A binder at this site has two kinds of surface to satisfy. One is a group of helices that mixes hydrophobic and charged side chains, and the other is a short loop offering a proline ring, hydroxyls and polar backbone. The target is a sequence from Pseudomonas valyl-tRNA synthetase, and the binder is a nanobody. Every structure and binding outcome here comes from computation, and nothing has been measured.

Target: MRNVKITLIALALASGTTVAQGKALREGDRYMCSWGAGTAARAQELKLAGVSLYAARQKIQRYKFDKSWMRMMAMGITEQTYDSPSRLKPTAVRASFYEECVRYKLARK

Starting binder: QVQLQESGGGLVQPGGSLRLSCAASGSISRFNSLGWYRQPPGKQREWVATISDLGDTNYADSVKGRFAISRDNAKNTVYLQMNDLKPEDTAVYYCNAKGWFSSSWGQGTQVTVSS

Structure prediction before any mutation:
């Protein structure tokens, strides 16, 4: 039950940034960060409501994923959410994810 | 990139206590999980304790009631208080900090419980 899936999130993010980038956050990166933040908030809602990890994965897997990396990212986010003992409100989790995502993307220039 | 450095390990008698510290080179408040892991001689690394950003804690059954994890965000430090130490607690202890897009590990500190 160890959470070693955090690597999958990093791998999924790396695949989206193959081109040498300019100075500002790309629109695609902003979209991914916003989408990921929403996924993290939803996973936290399920956790706080007492939904098992197994059931939460099933519910989130039924989302419409336009690209394969989105499914992988969503599963990684869900597993990390449940591995953390955090009881933050979903809105706080959303903000935390978005801020860290933006920081991560900008650090890569 | 946050760097982690463990300290406080050493040789202790059974029934004794040790307090491990994990100093971070930057803010720990942005991580959603801070934890301690250990690797006993000849065994795989195993989870020991986790503390959330709100201070919620979880422990492995083998250490529950004897170990206490805590954090001091102002000092960017995570602690593991280990009481009633047993020979089976002998291991290299590692600090870990997990964010959404990063995972950092310390280099480890040796704890040896021996008469």

Numbering is sequential along each chain and follows no antibody scheme. Initially, the binder's CDR3 lays Trp100 and Phe101 against the helices, while CDR2 meets the target loop from Ser84 to Leu88. Each variant is built on the best design so far, called the reference, and compared with it.

The predicted affinity conferred by Gly99Leu and Trp100Arg, both in CDR3, trails that of the reference. Gly99 had a backbone hydrogen bond to target Gln80, and Trp100 lay among target Ala40, Ile77, Val93, Phe97 and their neighbors. The variant cannot be placed reliably. Arginine seems a poor substitute in such hydrophobic surroundings, but either change could be responsible.

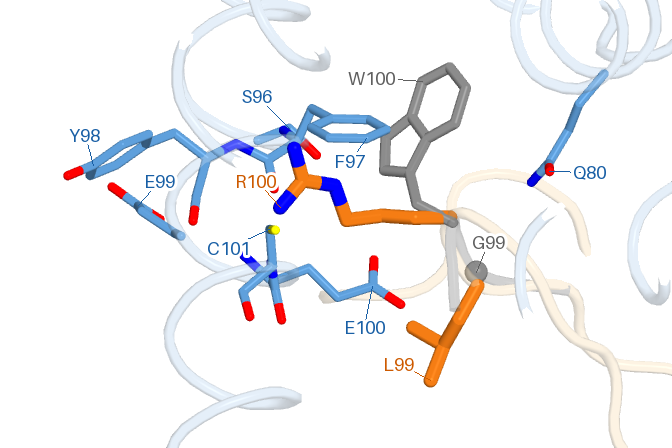
Gly99Leu and Trp100Arg are laid onto the earlier pose near target Gln80, Phe97 and Glu100, with old side chains gray, new ones orange and target residues blue. Throughout, dashed lines are the polar contacts of just the one model drawn; the discussion ignores those that don't recur across predictions.

With Gly99His alone, predicted affinity worsens. The backbone bond to target Gln80 gives way to an uncertain pose. Perhaps this position has little room for a side chain, or needs a backbone shape that glycine adopts easily.

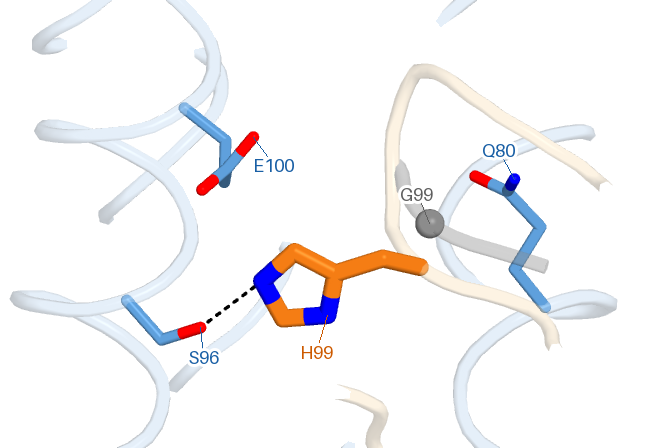
Gly99His is shown with target Gln80, Ser96 and Glu100.

After Asn58Lys in CDR2, predicted affinity is much higher. Asparagine only grazed target Pro85, whereas lysine rests against the ring and hydrogen-bonds to the backbone of target Asp83. Its length probably serves both purposes, with carbons for the proline and an amino group for a carbonyl beyond. This variant becomes the reference.

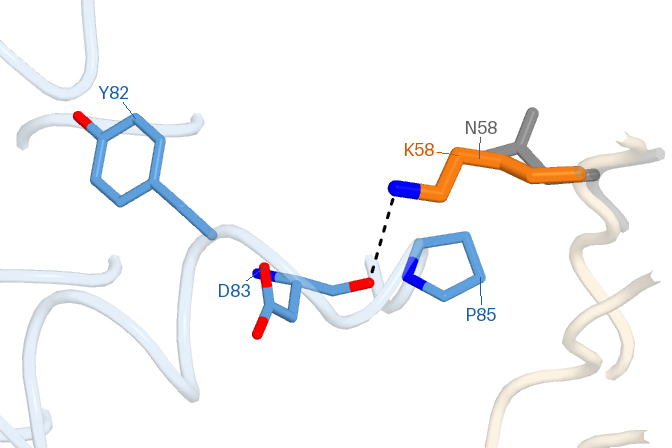
Asn58Lys is shown with target Tyr82, Asp83 and Pro85.

The binder carrying Thr50Tyr and Ser52Phe in CDR2 shows a large predicted loss of affinity. Both original residues sat against target Pro85. Phe52 still meets it, trading target Ser86 for Ser84, but Tyr50 finds no stable partner. The binder also loses hydrogen bonds from Asn32 and Lys58, and Asp53 leaves target Leu88. The added bulk may keep the loop from seating.

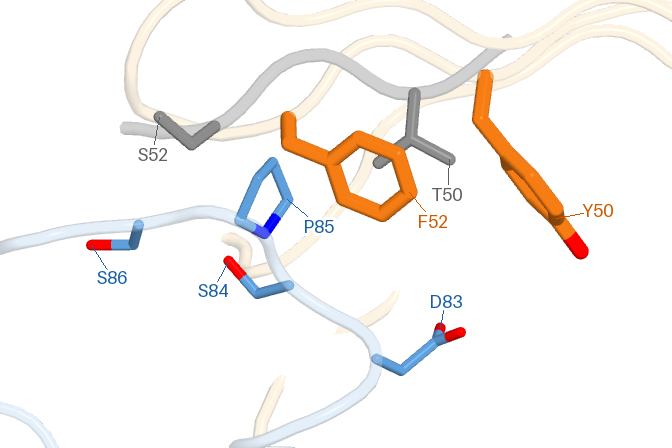
Thr50Tyr and Ser52Phe are shown with target Asp83 through Ser86.

With Asn32Tyr in CDR1 and Ser52Phe in place, the binder is predicted to underperform the reference badly. Asn32 had hydrogen-bonded to target Gln80 and Ser84, and Ser52 had fitted against Pro85 and Ser86. No dependable pose emerges. Phe52 recurs from the previous variant, which makes it a suspect without isolating it.

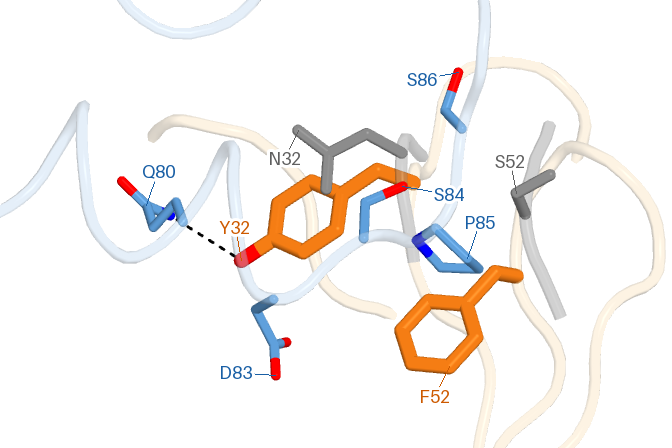
Asn32Tyr and Ser52Phe are shown with target Gln80 and Asp83 through Ser86.

The predicted outcome for Asp56Val in CDR2 is a large loss. Aspartate lay against target Pro85, but valine only brushes it, and the binder's Lys58 loses its bond to the target Asp83 backbone. In this reference, the aspartate may help hold CDR2 in register with the loop.

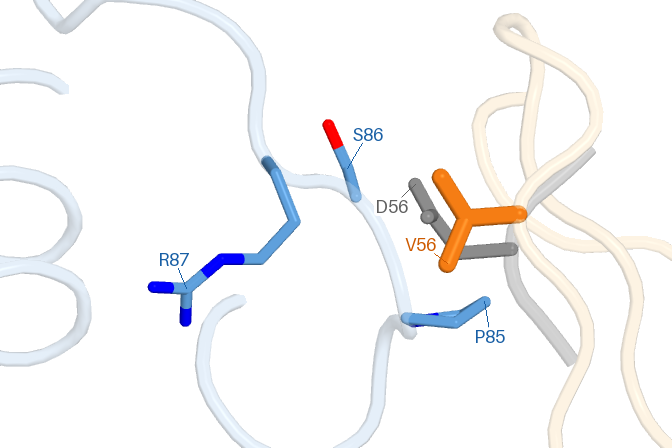
Asp56Val is shown with target Pro85, Ser86 and Arg87.

The computed affinity conferred by Asp56Trp and Trp100Lys falls far below that of the reference. The originals touched target Pro85 and the helices respectively, and the variant has no trustworthy pose. Lysine lacks tryptophan's broad aromatic face, but both parts of the interface change at once, so the cost cannot be divided.

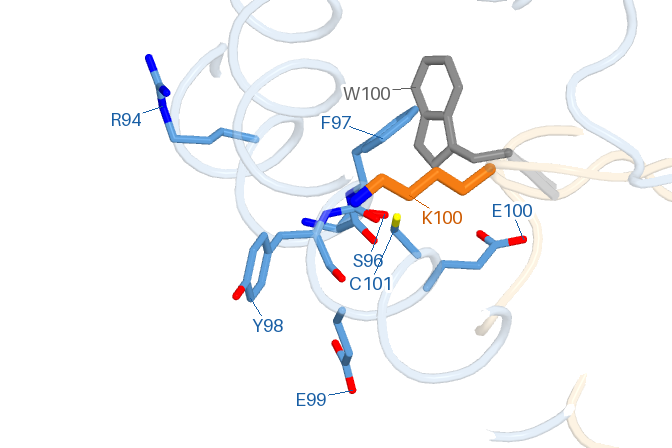
Trp100Lys is laid onto the earlier pose near target Ser96, Phe97 and Glu100.

With Ser52Leu and Asp53Ala in CDR2, predicted affinity worsens sharply. Ser52 had nestled against the loop, while Asp53 hydrogen-bonded to target Ser86 and touched Leu88. The new pose is unresolved. Crowding by leucine and the missing carboxylate are both plausible causes.

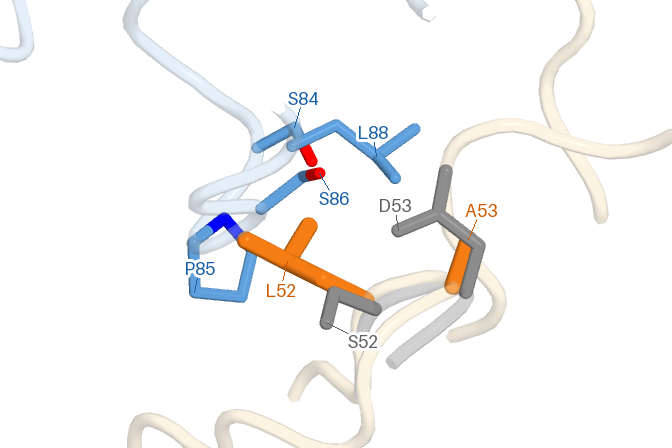
Ser52Leu and Asp53Ala are laid onto the earlier pose beside target Ser84, Pro85, Ser86 and Leu88.

After Asp53Gln and Phe101Val, expected affinity is lower. Gln53 gives up the bond to target Ser86 and only skims Leu88. Val101 keeps its contacts with target Glu100 and Tyr104 and adds Leu8, but loses Phe97 and Cys101. The binder's Trp100 meanwhile exchanges target Ile77 for Val93. Valine probably covers the helix less fully than an aromatic ring, though either change may contribute.

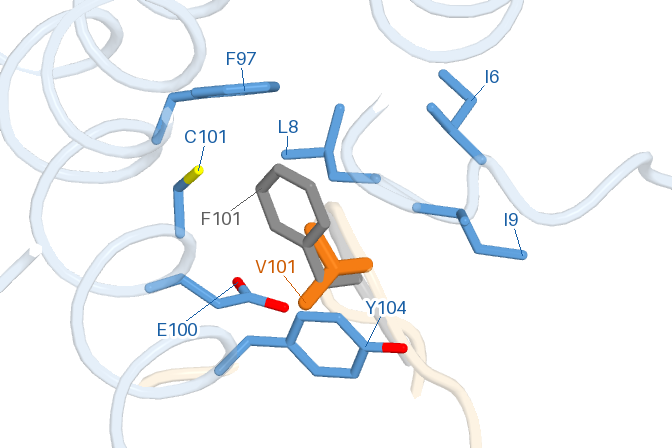
Phe101Val is shown with target Leu8, Phe97, Glu100, Cys101 and Tyr104.

The binder carrying Ser102Arg in CDR3 shows essentially no change in predicted affinity. Serine was marginally in contact with target Glu100. Arginine leans on target Tyr104 instead, and the binder's Trp100 picks up Val93. Extra contact need not bring a benefit, and the reference keeps serine.

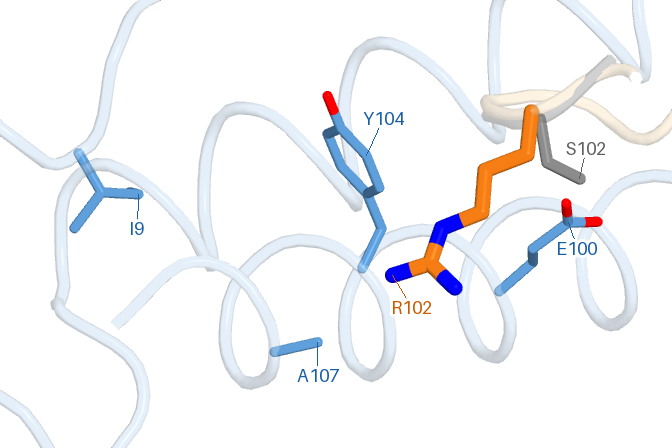
Ser102Arg is shown with target Ile9, Glu100, Tyr104 and Ala107.

With Lys98Glu in CDR3, the binder is predicted to underperform the reference. Lysine hardly reached target Gln80, and glutamate meets target Lys5. The binder's Arg30 and Trp100 gain contacts, but Trp100 loses target Thr81 and its backbone bond to Glu100, and Asp53 loses Leu88. The charge reversal may unsettle the neighboring aromatic anchor.

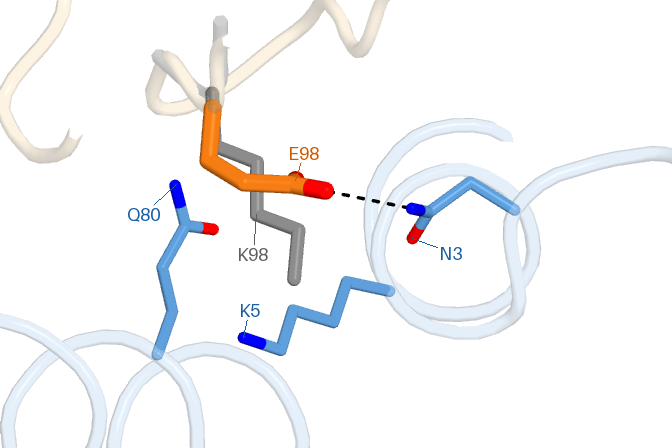
Lys98Glu is shown with target Asn3, Lys5 and Gln80.

The predicted outcome for Leu54Asp in CDR2 is a gain. Leucine touched target Leu88. Aspartate keeps that contact, adds Ser86 and hydrogen-bonds to the Arg87 backbone. A short carboxylate suits exposed backbone NH groups, which may outweigh the loss of Asp53's contacts with the loop and Asn32's bond to target Ser84. Asp54 joins Lys58 in the reference.

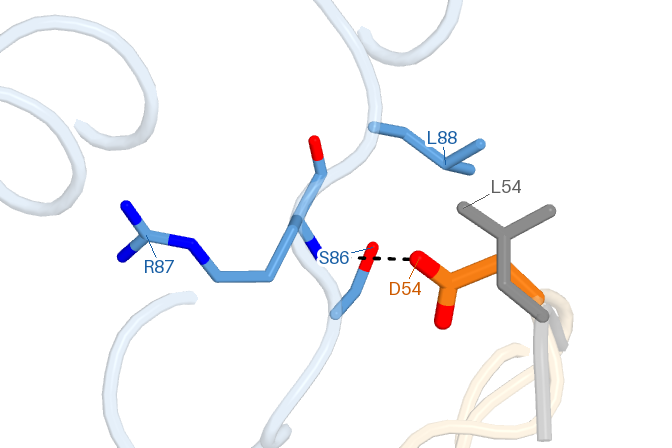
Leu54Asp is shown with target Ser86, Arg87 and Leu88.

The predicted affinity conferred by Thr50Phe trails the reference by a wide margin. Phenylalanine retains threonine's contact with target Pro85 and adds Asp83, but the binder's Asp56 loses a hydrogen bond to the Arg87 backbone. As with tyrosine here, a ring appears too large for a close fit to the loop.

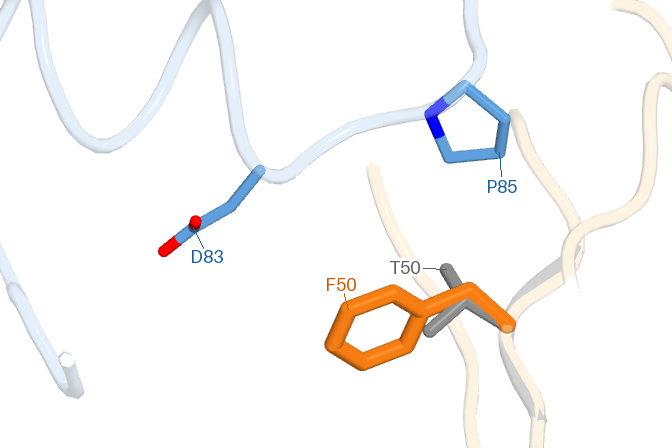
Thr50Phe is shown with target Asp83 and Pro85, with the old binder laid onto the new pose.

With Arg30Asp and Asn32Ile in CDR1, predicted affinity improves. Arg30 had pressed its positive charge close to target Arg103, whereas Asp30 only grazes Arg103 and Glu100. Ile32 surrenders the hydrogen bond to target Gln80 and lightly touches Ser84 and Ser96. The binder's Trp100 gains a backbone bond to Gln80 and loses Ile77. Relief of repulsion is a reasonable explanation, although neither change is tested alone. Both are carried forward.

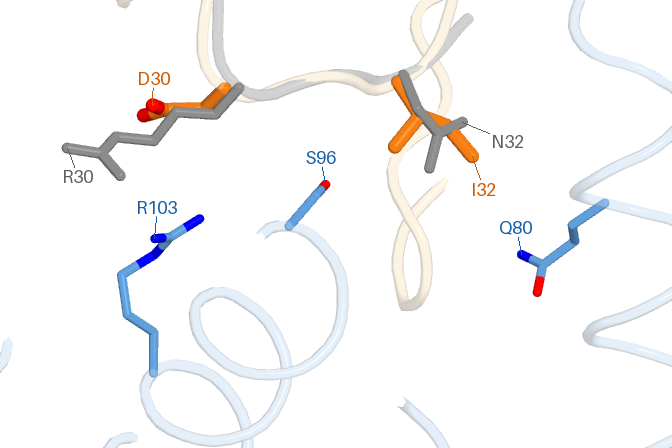
Arg30Asp and Asn32Ile are shown with target Gln80, Ser96 and Arg103.

After Asp56Val and Ser103Glu, predicted affinity is higher. Valine keeps aspartate's contact with target Pro85 but drops the bond to the Arg87 backbone, while the binder's Asp54 gains a hydrogen bond to Ser86. Binder position 103, in CDR3, has no lasting target contact before or after. Asp56Val was costly earlier, so context seems to matter: Asp54 may now secure the loop and make Asp56 dispensable. The contacts cannot tell us what Glu103 contributes. Both changes enter the reference.

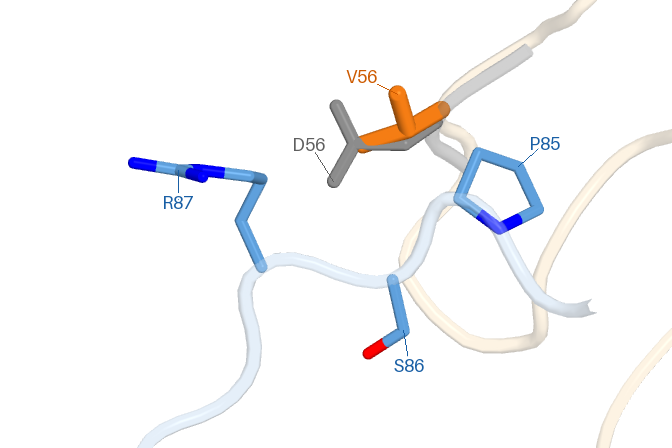
Asp56Val is shown with target Pro85, Ser86 and Arg87.

The binder carrying Ser52Arg shows a large predicted loss of affinity. Serine fitted against target Pro85 and Ser86. Arginine hydrogen-bonds to the Pro85 backbone but brings its charge close to target Arg87, and the pose moves. The binder's Asp53 and Ser102 gain hydrogen bonds, while Asp54 loses its bonds to target Ser86 and Arg87. Repulsion may contribute, but size is the feature shared with phenylalanine and leucine here.

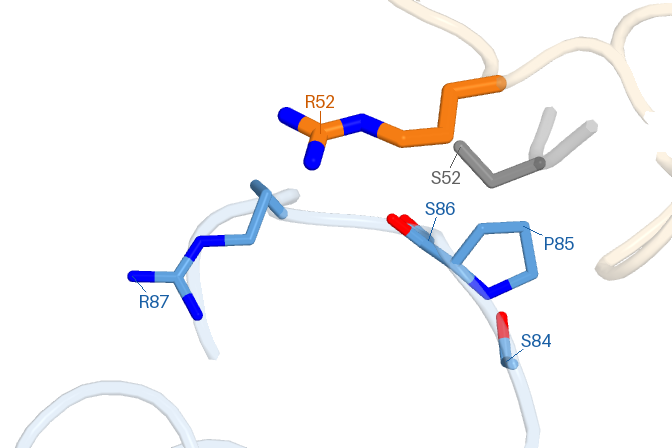
Ser52Arg is shown with target Ser84 through Arg87.

The best design carries Arg30Asp, Asn32Ile, Leu54Asp, Asp56Val, Asn58Lys and Ser103Glu. Its interface is modelled with confidence, and it is predicted to bind far better than the starting nanobody.

Final binder: QVQLQESGGGLVQPGGSLRLSCAASGSISDFISLGWYRQPPGKQREWVATISDDGVTKYADSVKGRFAISRDNAKNTVYLQMNDLKPEDTAVYYCNAKGWFSESWGQGTQVTVSS

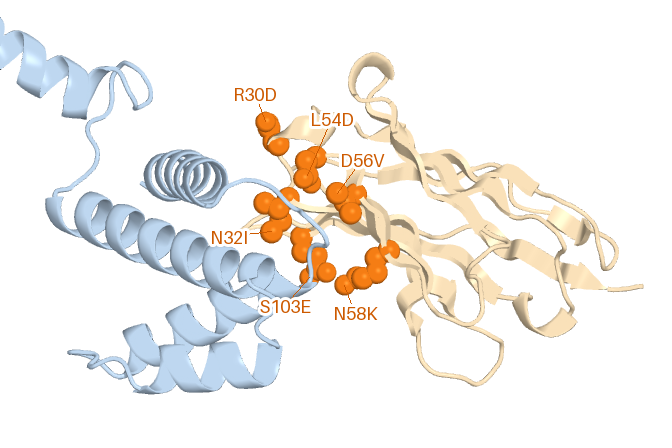
The final complex shows the target in pale blue and the binder in pale orange, with side chains that differ from the start as orange spheres.

Against the helices, the predictions favor keeping the binder's aromatic pair, although neither member is changed alone. Trp100 lies among target Ala40, Thr81, Val93 and Phe97 and hydrogen-bonds to Ser96, while Phe101 covers Met73, Phe97, Cys101 and Tyr104. They also favor glycine at binder position 99 and lysine at 98, which ends up in a salt bridge with target Asp83.

At the loop, they favor small residues at binder positions 50 and 52 beside target Pro85, aspartate at 54 for Ser86 and the Arg87 and Leu88 backbone, and lysine at 58 to reach the Asp83 backbone. Valine at 56 is favored only in the later setting that includes Asp54 and Glu103. The predictions argue against bulk at 50, 52 and 99, against reversing the charge at 98 and, more tentatively, against positive side chains near target Arg87 or Arg103.